An isoleucine in a loop marks this binding site on a RelE/StbE family mRNA interferase, the toxin of a type II toxin-antitoxin system from Turicimonas muris. A 69-residue helical minibinder gathers its phenylalanines around this side chain. All structures and outcomes described here are computed predictions that have not been tested by experiment.

Target sequence: MKEFVASSRLKKDIKLAKKRHKDLTLFKEIVRLLMSEQPLPASVKDHLLIGNWAGYRELHLEPDFLFIYENRPEQIYGIRLGSHSDLF

Starting binder sequence: QPLTPEETYKANQIYSSGSEEALKKLGKKVFKKFIKAFKEAYKKNPEKFTDQDLKNFEEFIEKYKKANQ

In silico complex, binder last:
Amino acid sequence: MKEFVASSRLKKDIKLAKKRHKDLTLFKEIVRLLMSEQPLPASVKDHLLIGNWAGYRELHLEPDFLFIYENRPEQIYGIRLGSHSDLF
Amino acid sequence: QPLTPEETYKANQIYSSGSEEALKKLGKKVFKKFIKAFKEAYKKNPEKFTDQDLKNFEEFIEKYKKANQ
């Protein structure tokens, strides 16, 4: 089972999502699945990013609620959580 | 020429779940740049790509060709 490590910015993103009353139930389940190297639901459309984000992965908790992370050998490194306008 | 950050954002968004109308607005230059960037990334680190990533890429190409016949 991989360790989950949150970047400093992700920690702030999570606090903001909570203040906005976003439901984080799916986010927590996704993190659990990533840590245990289990398949993700197809509905989150997990995919590799290309270009200046190369090496990172993105998935959709909602159509405009995204989680960006890096799948490292020993850890899942959480990068950002938020809307497209929050992150890009 | 490499993708700009704005081009990268739009292409990544469309490649994952774009509509045919959004694909038409992407532009031929950005489409070609993304194809090149995707192929270069795959050559460099093929192990980072899932089968679904490759399927999404193939579907992205097919949808773009249909939208811009």

The isoleucine is target Ile50, and the binder meets it with Phe34 and Phe38 of helix 3 and Phe49 of the following loop. Binder helix 1 lies along target residues between Lys45 and Asn52 and also reaches His84 and Phe88, while Asp53 in helix 4 pairs with target Arg57. Each variant is compared with the best design so far, called the parent.

## Variant 1: T8S

With T8S, interaction with the target is predicted to be favoured. Thr8 in binder helix 1 rests against target Gly51 and Asn52 and hydrogen bonds to the latter. Serine gives up the packing, keeps the bond and also bonds to the Asn52 backbone. Losing the methyl group may let the hydroxyl fit the loop more closely. T8S is carried forward.

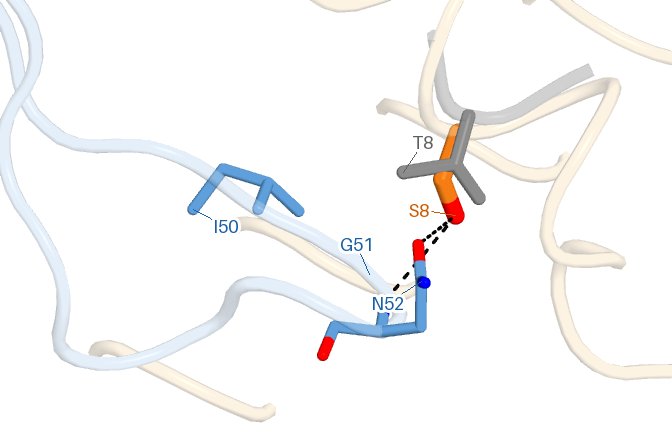
T8S beside target Ile50, Gly51 and Asn52, with the old side chain gray, the new one orange and target residues blue. Here and below, any dashes link polar atoms that lie close in one sampled model; only those that persist from model to model count as bonds in the text.

## Variant 2: S16P

If the binder undergoes S16P, its complex is expected to form about as readily. Serine and proline both lie against target His47 from helix 1, and binder Asp53 gains contact with target Leu48. Proline often disrupts helices, but this position appears to tolerate it. The parent keeps serine.

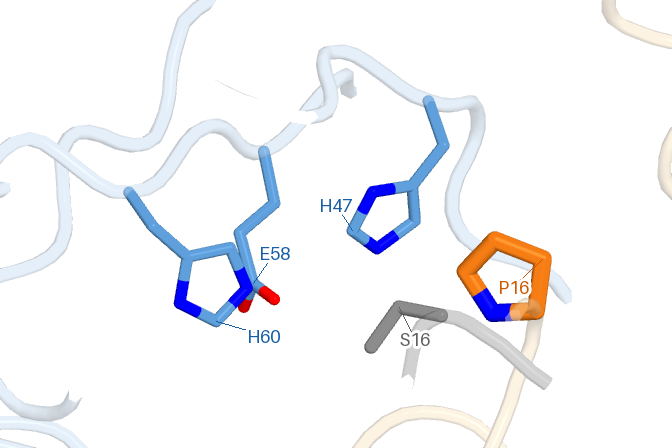
S16P with target His47, Glu58 and His60.

## Variant 3: S17D

The S17D change seems, in the prediction, to help. Position 17 in helix 1 has no lasting contact with the target in either the parent or the variant. Binder Asp53 gains packing against target Leu48, but S16P brings the same gain without benefit, so the contacts do not explain the result. Asp17 is kept.

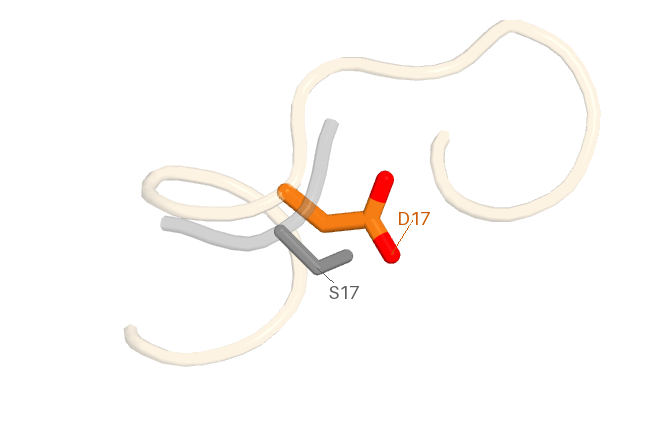
S17D, with no target residue near enough to be drawn.

## Variant 4: P5Y, N12M and F34I

The variant combining P5Y, N12M and F34I is predicted to bind far worse. In the parent, Pro5 of helix 1 grazes target Asn52, and Phe34 covers target Ile50. Binder Asn12, also in helix 1, lies against target Leu49 and hydrogen bonds to the Ile50 backbone, which a methionine side chain is poorly suited to do. The variant cannot be placed reliably on the target, and no single mutation can be blamed. All three are discarded.

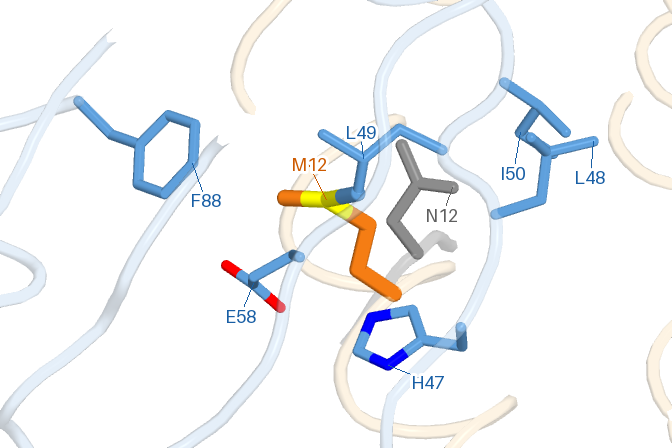
N12M among target His47, Leu48, Leu49, Ile50, Glu58 and Phe88.

## Variant 5: A37M

With A37M, the modelled interaction is strongly disfavoured. Ala37 in binder helix 3 only brushes target Ile50, and with methionine there is no dependable arrangement of the complex to inspect. A long side chain plausibly crowds the space where Ile50 meets the phenylalanines. Alanine stays.

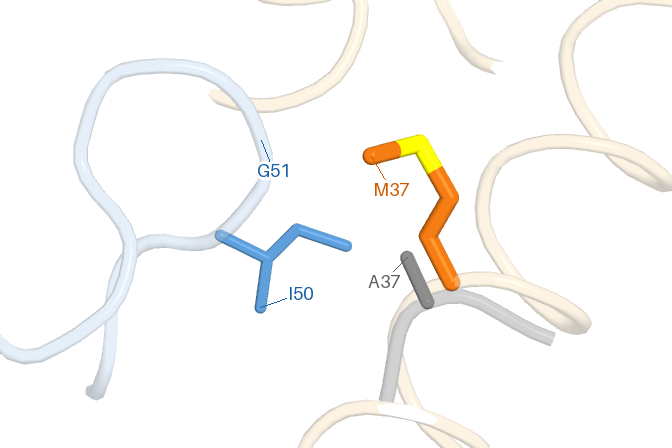
A37M beside target Ile50 and Gly51.

## Variant 6: L3T

If the binder undergoes L3T, its complex is predicted to form much less readily. Leu3, in the binder's N-terminal loop, rests on target Gly51, whereas threonine merely skims Asn52. Binder Ser8 also trades a hydrogen bond to Asn52 for one to the Ile50 backbone, and binder Asp53 loses its packing on target Leu48. Glycine leaves the backbone exposed, and the longer, nonpolar leucine probably covers it better. Leu3 is retained.

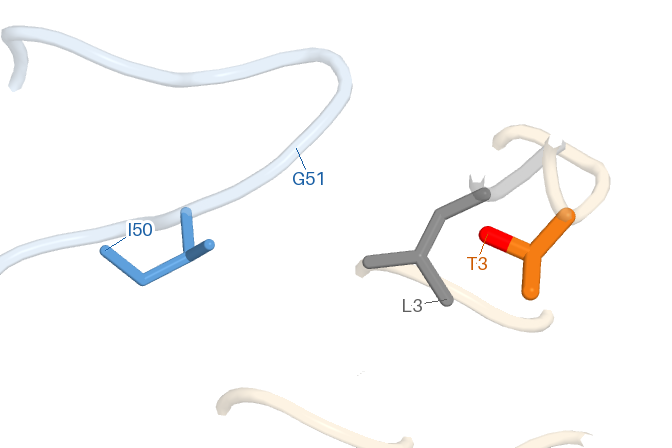
L3T near target Ile50 and Gly51.

## Variant 7: A41L

The A41L change appears to help the computed binding. Ala41 in binder helix 3 makes no consistent contact, but leucine reaches target Ala54. The larger side chain likely extends the hydrophobic surface buried beside Ile50. Leu41 joins the parent.

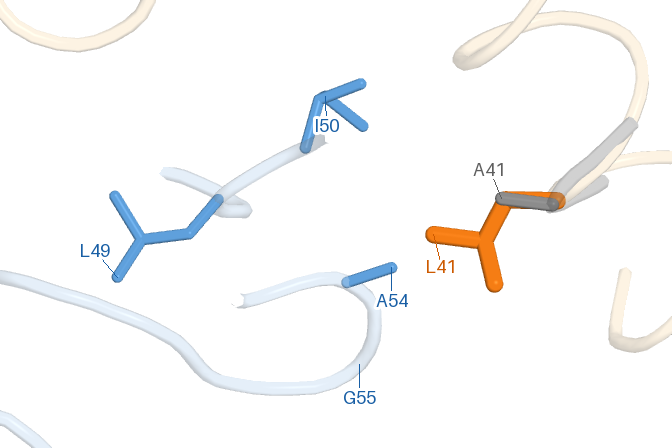
A41L with target Leu49, Ile50, Ala54 and Gly55.

## Variant 8: L41H

The L41H variant is expected to bind the target worse. Histidine still reaches target Ala54, but a salt bridge between Lys48, in a binder loop, and target Glu70 disappears. Reach alone seems insufficient, perhaps because a polar ring is a poorer partner for alanine's methyl group. Leucine remains.

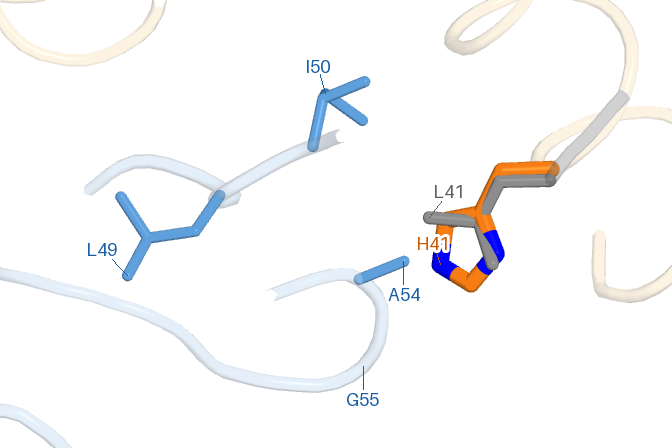
L41H with target Leu49, Ile50, Ala54 and Gly55.

## Variant 9: S8T

With S8T, interaction is predicted to be disfavoured. Threonine regains its packing on target Gly51 and Asn52 but forfeits the hydrogen bond to the Asn52 backbone, and binder Leu3 loses contact with Gly51. The methyl group may compete with Leu3 for that surface. This reversal agrees with the first variant, and serine is kept.

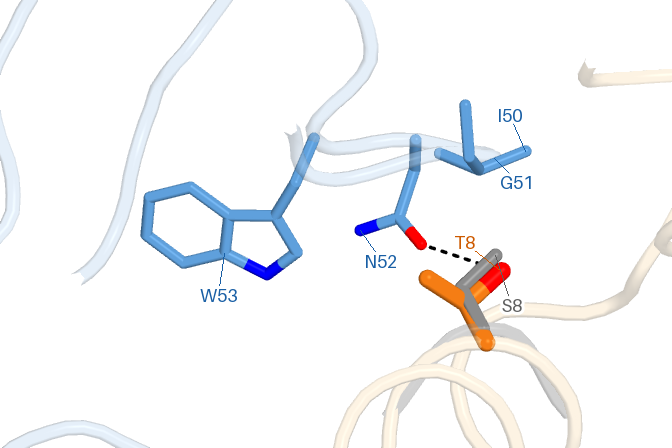
S8T beside target Ile50, Gly51, Asn52 and Trp53.

## Variant 10: Y9V, Q13R and A37G

If the binder undergoes Y9V, Q13R and A37G together, its complex is expected to form more readily. In helix 1, Val9 keeps tyrosine's contact with target Phe88 but not with His84, while Arg13 packs against and hydrogen bonds to His84 as glutamine does. In helix 3, Gly37 grazes target Ile50 much like alanine, and Leu41 gains contact with target Gly55. Glycine might let this helix settle closer, which would fit the A37M result, but the contributions cannot be separated. All three mutations pass into the parent.

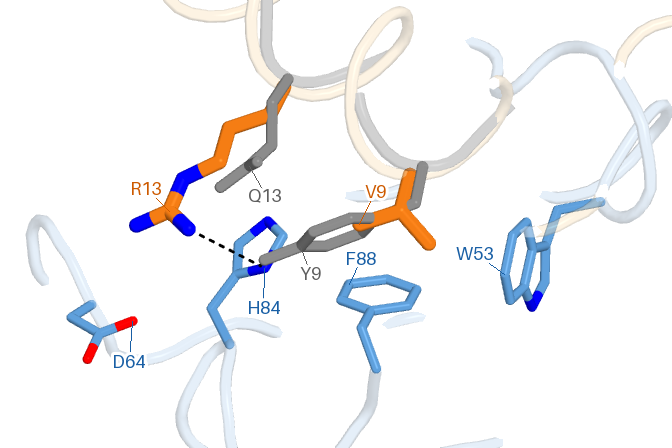
Y9V and Q13R with target Trp53, Asp64, His84 and Phe88.

## Variant 11: F34V

The F34V change seems to hurt predicted binding severely. Valine still touches target Ile50, but contacts shift along the target loop. Binder Leu3 leaves Gly51 and hydrogen bonds through its backbone to Asn52, Ser8 exchanges a hydrogen bond to Asn52 for packing, and Asn12 comes to rest on Ile50. Binder Ser16 also loses target His47. The large ring may therefore set how the whole binder sits. Phe34 stays.

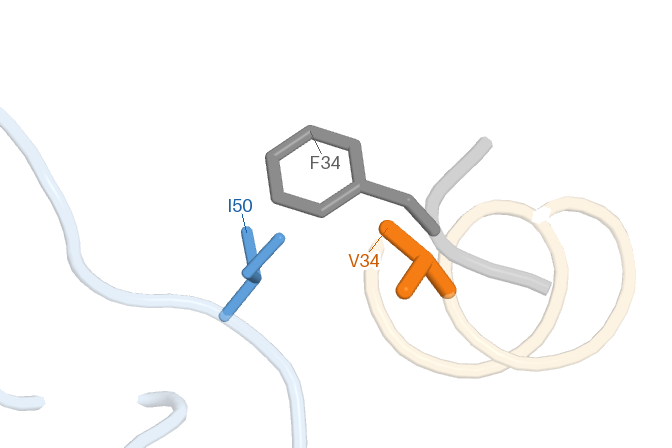
F34V against target Ile50.

## Variant 12: L41V

The L41V variant binds far worse in the model. Leucine lies on target Gly55, whereas valine only brushes Ile50 and Ala54, and the salt bridge from binder Lys48 to target Glu70 is lost. Valine is shorter and branches at its beta carbon, a shape that helices accommodate poorly, and both features may count. The parent is unchanged.

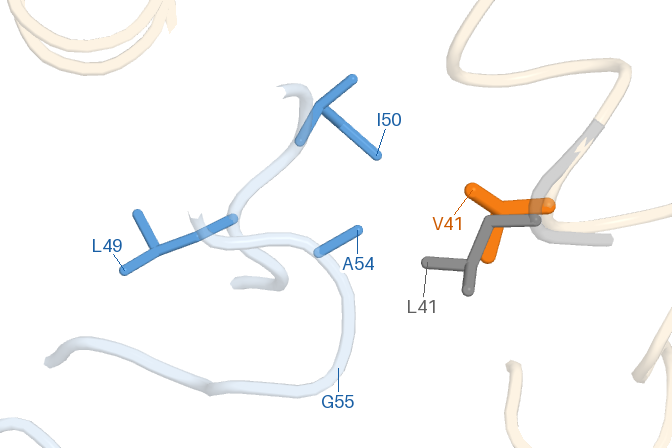
L41V with target Leu49, Ile50, Ala54 and Gly55.

## Variant 13: D53G

With D53G, the computed interaction is heavily disfavoured. Binder Asp53 packs against target Leu48 and forms the salt bridge to Arg57, and glycine does neither. Elsewhere, binder Ser16 moves from target His47 to a hydrogen bond with Glu58, binder Asn12 and Arg13 meet target Phe88, and binder Leu41 and Lys48 lose Gly55 and Glu70, respectively. The charge pair probably anchors this side of the interface, although glycine may also loosen helix 4. Aspartate is retained.

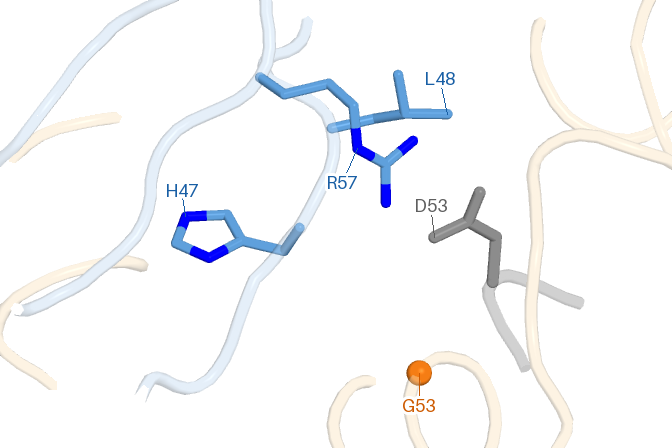
D53G near target His47, Leu48 and Arg57.

## Variant 14: P5S

If the binder undergoes P5S, its complex is predicted to form about as readily. Pro5 in helix 1 scarcely meets target Asn52, while serine hydrogen bonds to it. Such a bond may gain little if it simply replaces bonds to water. The parent keeps proline.

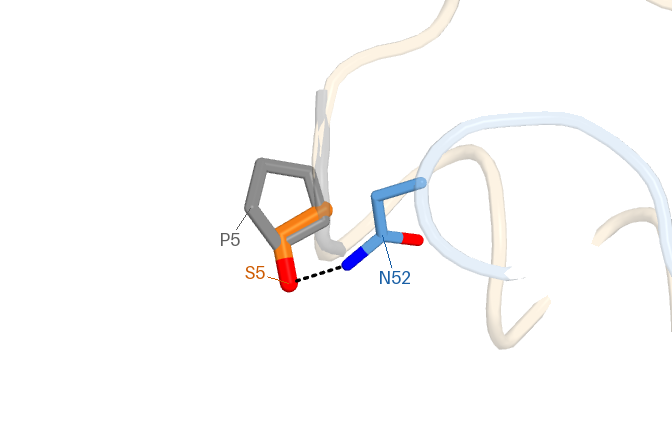
P5S beside target Asn52.

## Variant 15: F34L

The F34L change appears to hurt the modelled binding greatly. Leucine maintains contact with target Ile50, yet the interface rearranges just as it does with valine: binder Leu3 leaves target Gly51, Ser8 loses a hydrogen bond to Asn52, and Ser16 leaves His47. Hydrophobicity alone seems inadequate here, which suggests a need for the broad aromatic ring. Phenylalanine remains.

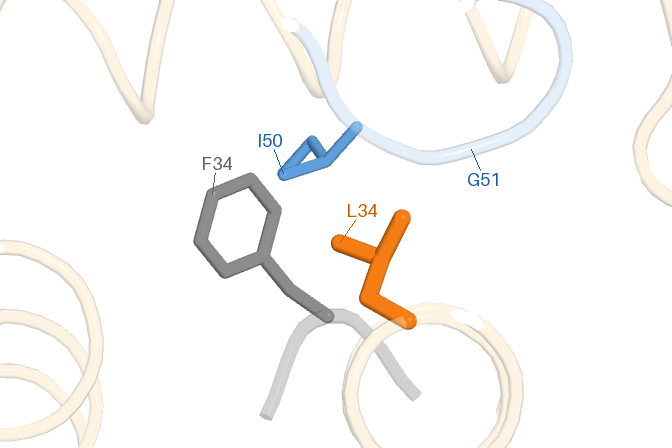
F34L with target Ile50 and Gly51.

## Variant 16: L41A

The L41A variant is predicted to bind worse. Alanine gives up leucine's contact with target Gly55 and only skims Ile50, consistent with the earlier gain from A41L. The penalty is milder than for the larger valine, so branching probably matters as well as length. Leu41 stays.

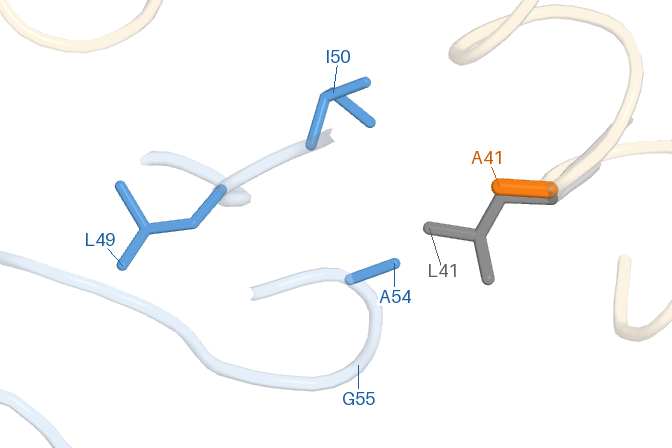
L41A with target Leu49, Ile50, Ala54 and Gly55.

## What the target wants from a binder

The best design overall is variant 10, which carries T8S, Y9V, Q13R, S17D, A37G and A41L. It is predicted to bind far better than the starting design, with a confidently modelled interface.

Final binder sequence: QPLTPEESVKANRIYSDGSEEALKKLGKKVFKKFIKGFKELYKKNPEKFTDQDLKNFEEFIEKYKKANQ

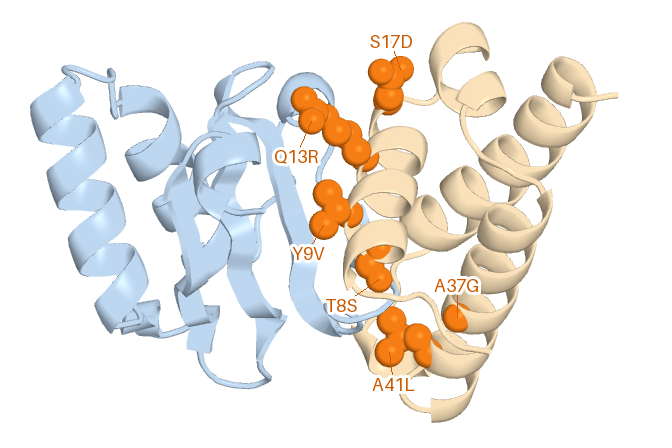
The final complex, with the target pale blue, the binder pale orange and side chains that differ from the start as orange spheres.

The predictions favour an aromatic cradle for target Ile50, built from binder Phe34 and Phe38, with a very small residue at position 37. Nonpolar side chains extend it, with Leu3 on target Gly51, Leu41 on target Gly55 and Phe49 on target Leu48. Along helix 1, a compact serine at position 8 bonds to target Asn52 and its backbone, and Asn12 bonds to the Ile50 backbone. Binder Val9, Arg13 and Tyr15 meet target Phe88, His84 and His47, respectively, though none of these three is tested alone. Charge pairs complete the interface: binder Asp53 with target Arg57, and binder Lys48 with target Glu70. Aspartate is also favoured at binder position 17, for no evident structural reason.

The same predictions argue against replacing the ring at binder position 34 with an aliphatic side chain, adding bulk at 37, restoring threonine at 8, exchanging the leucines at 3 and 41 for shorter or more polar residues, and removing the acidic side chain at 53.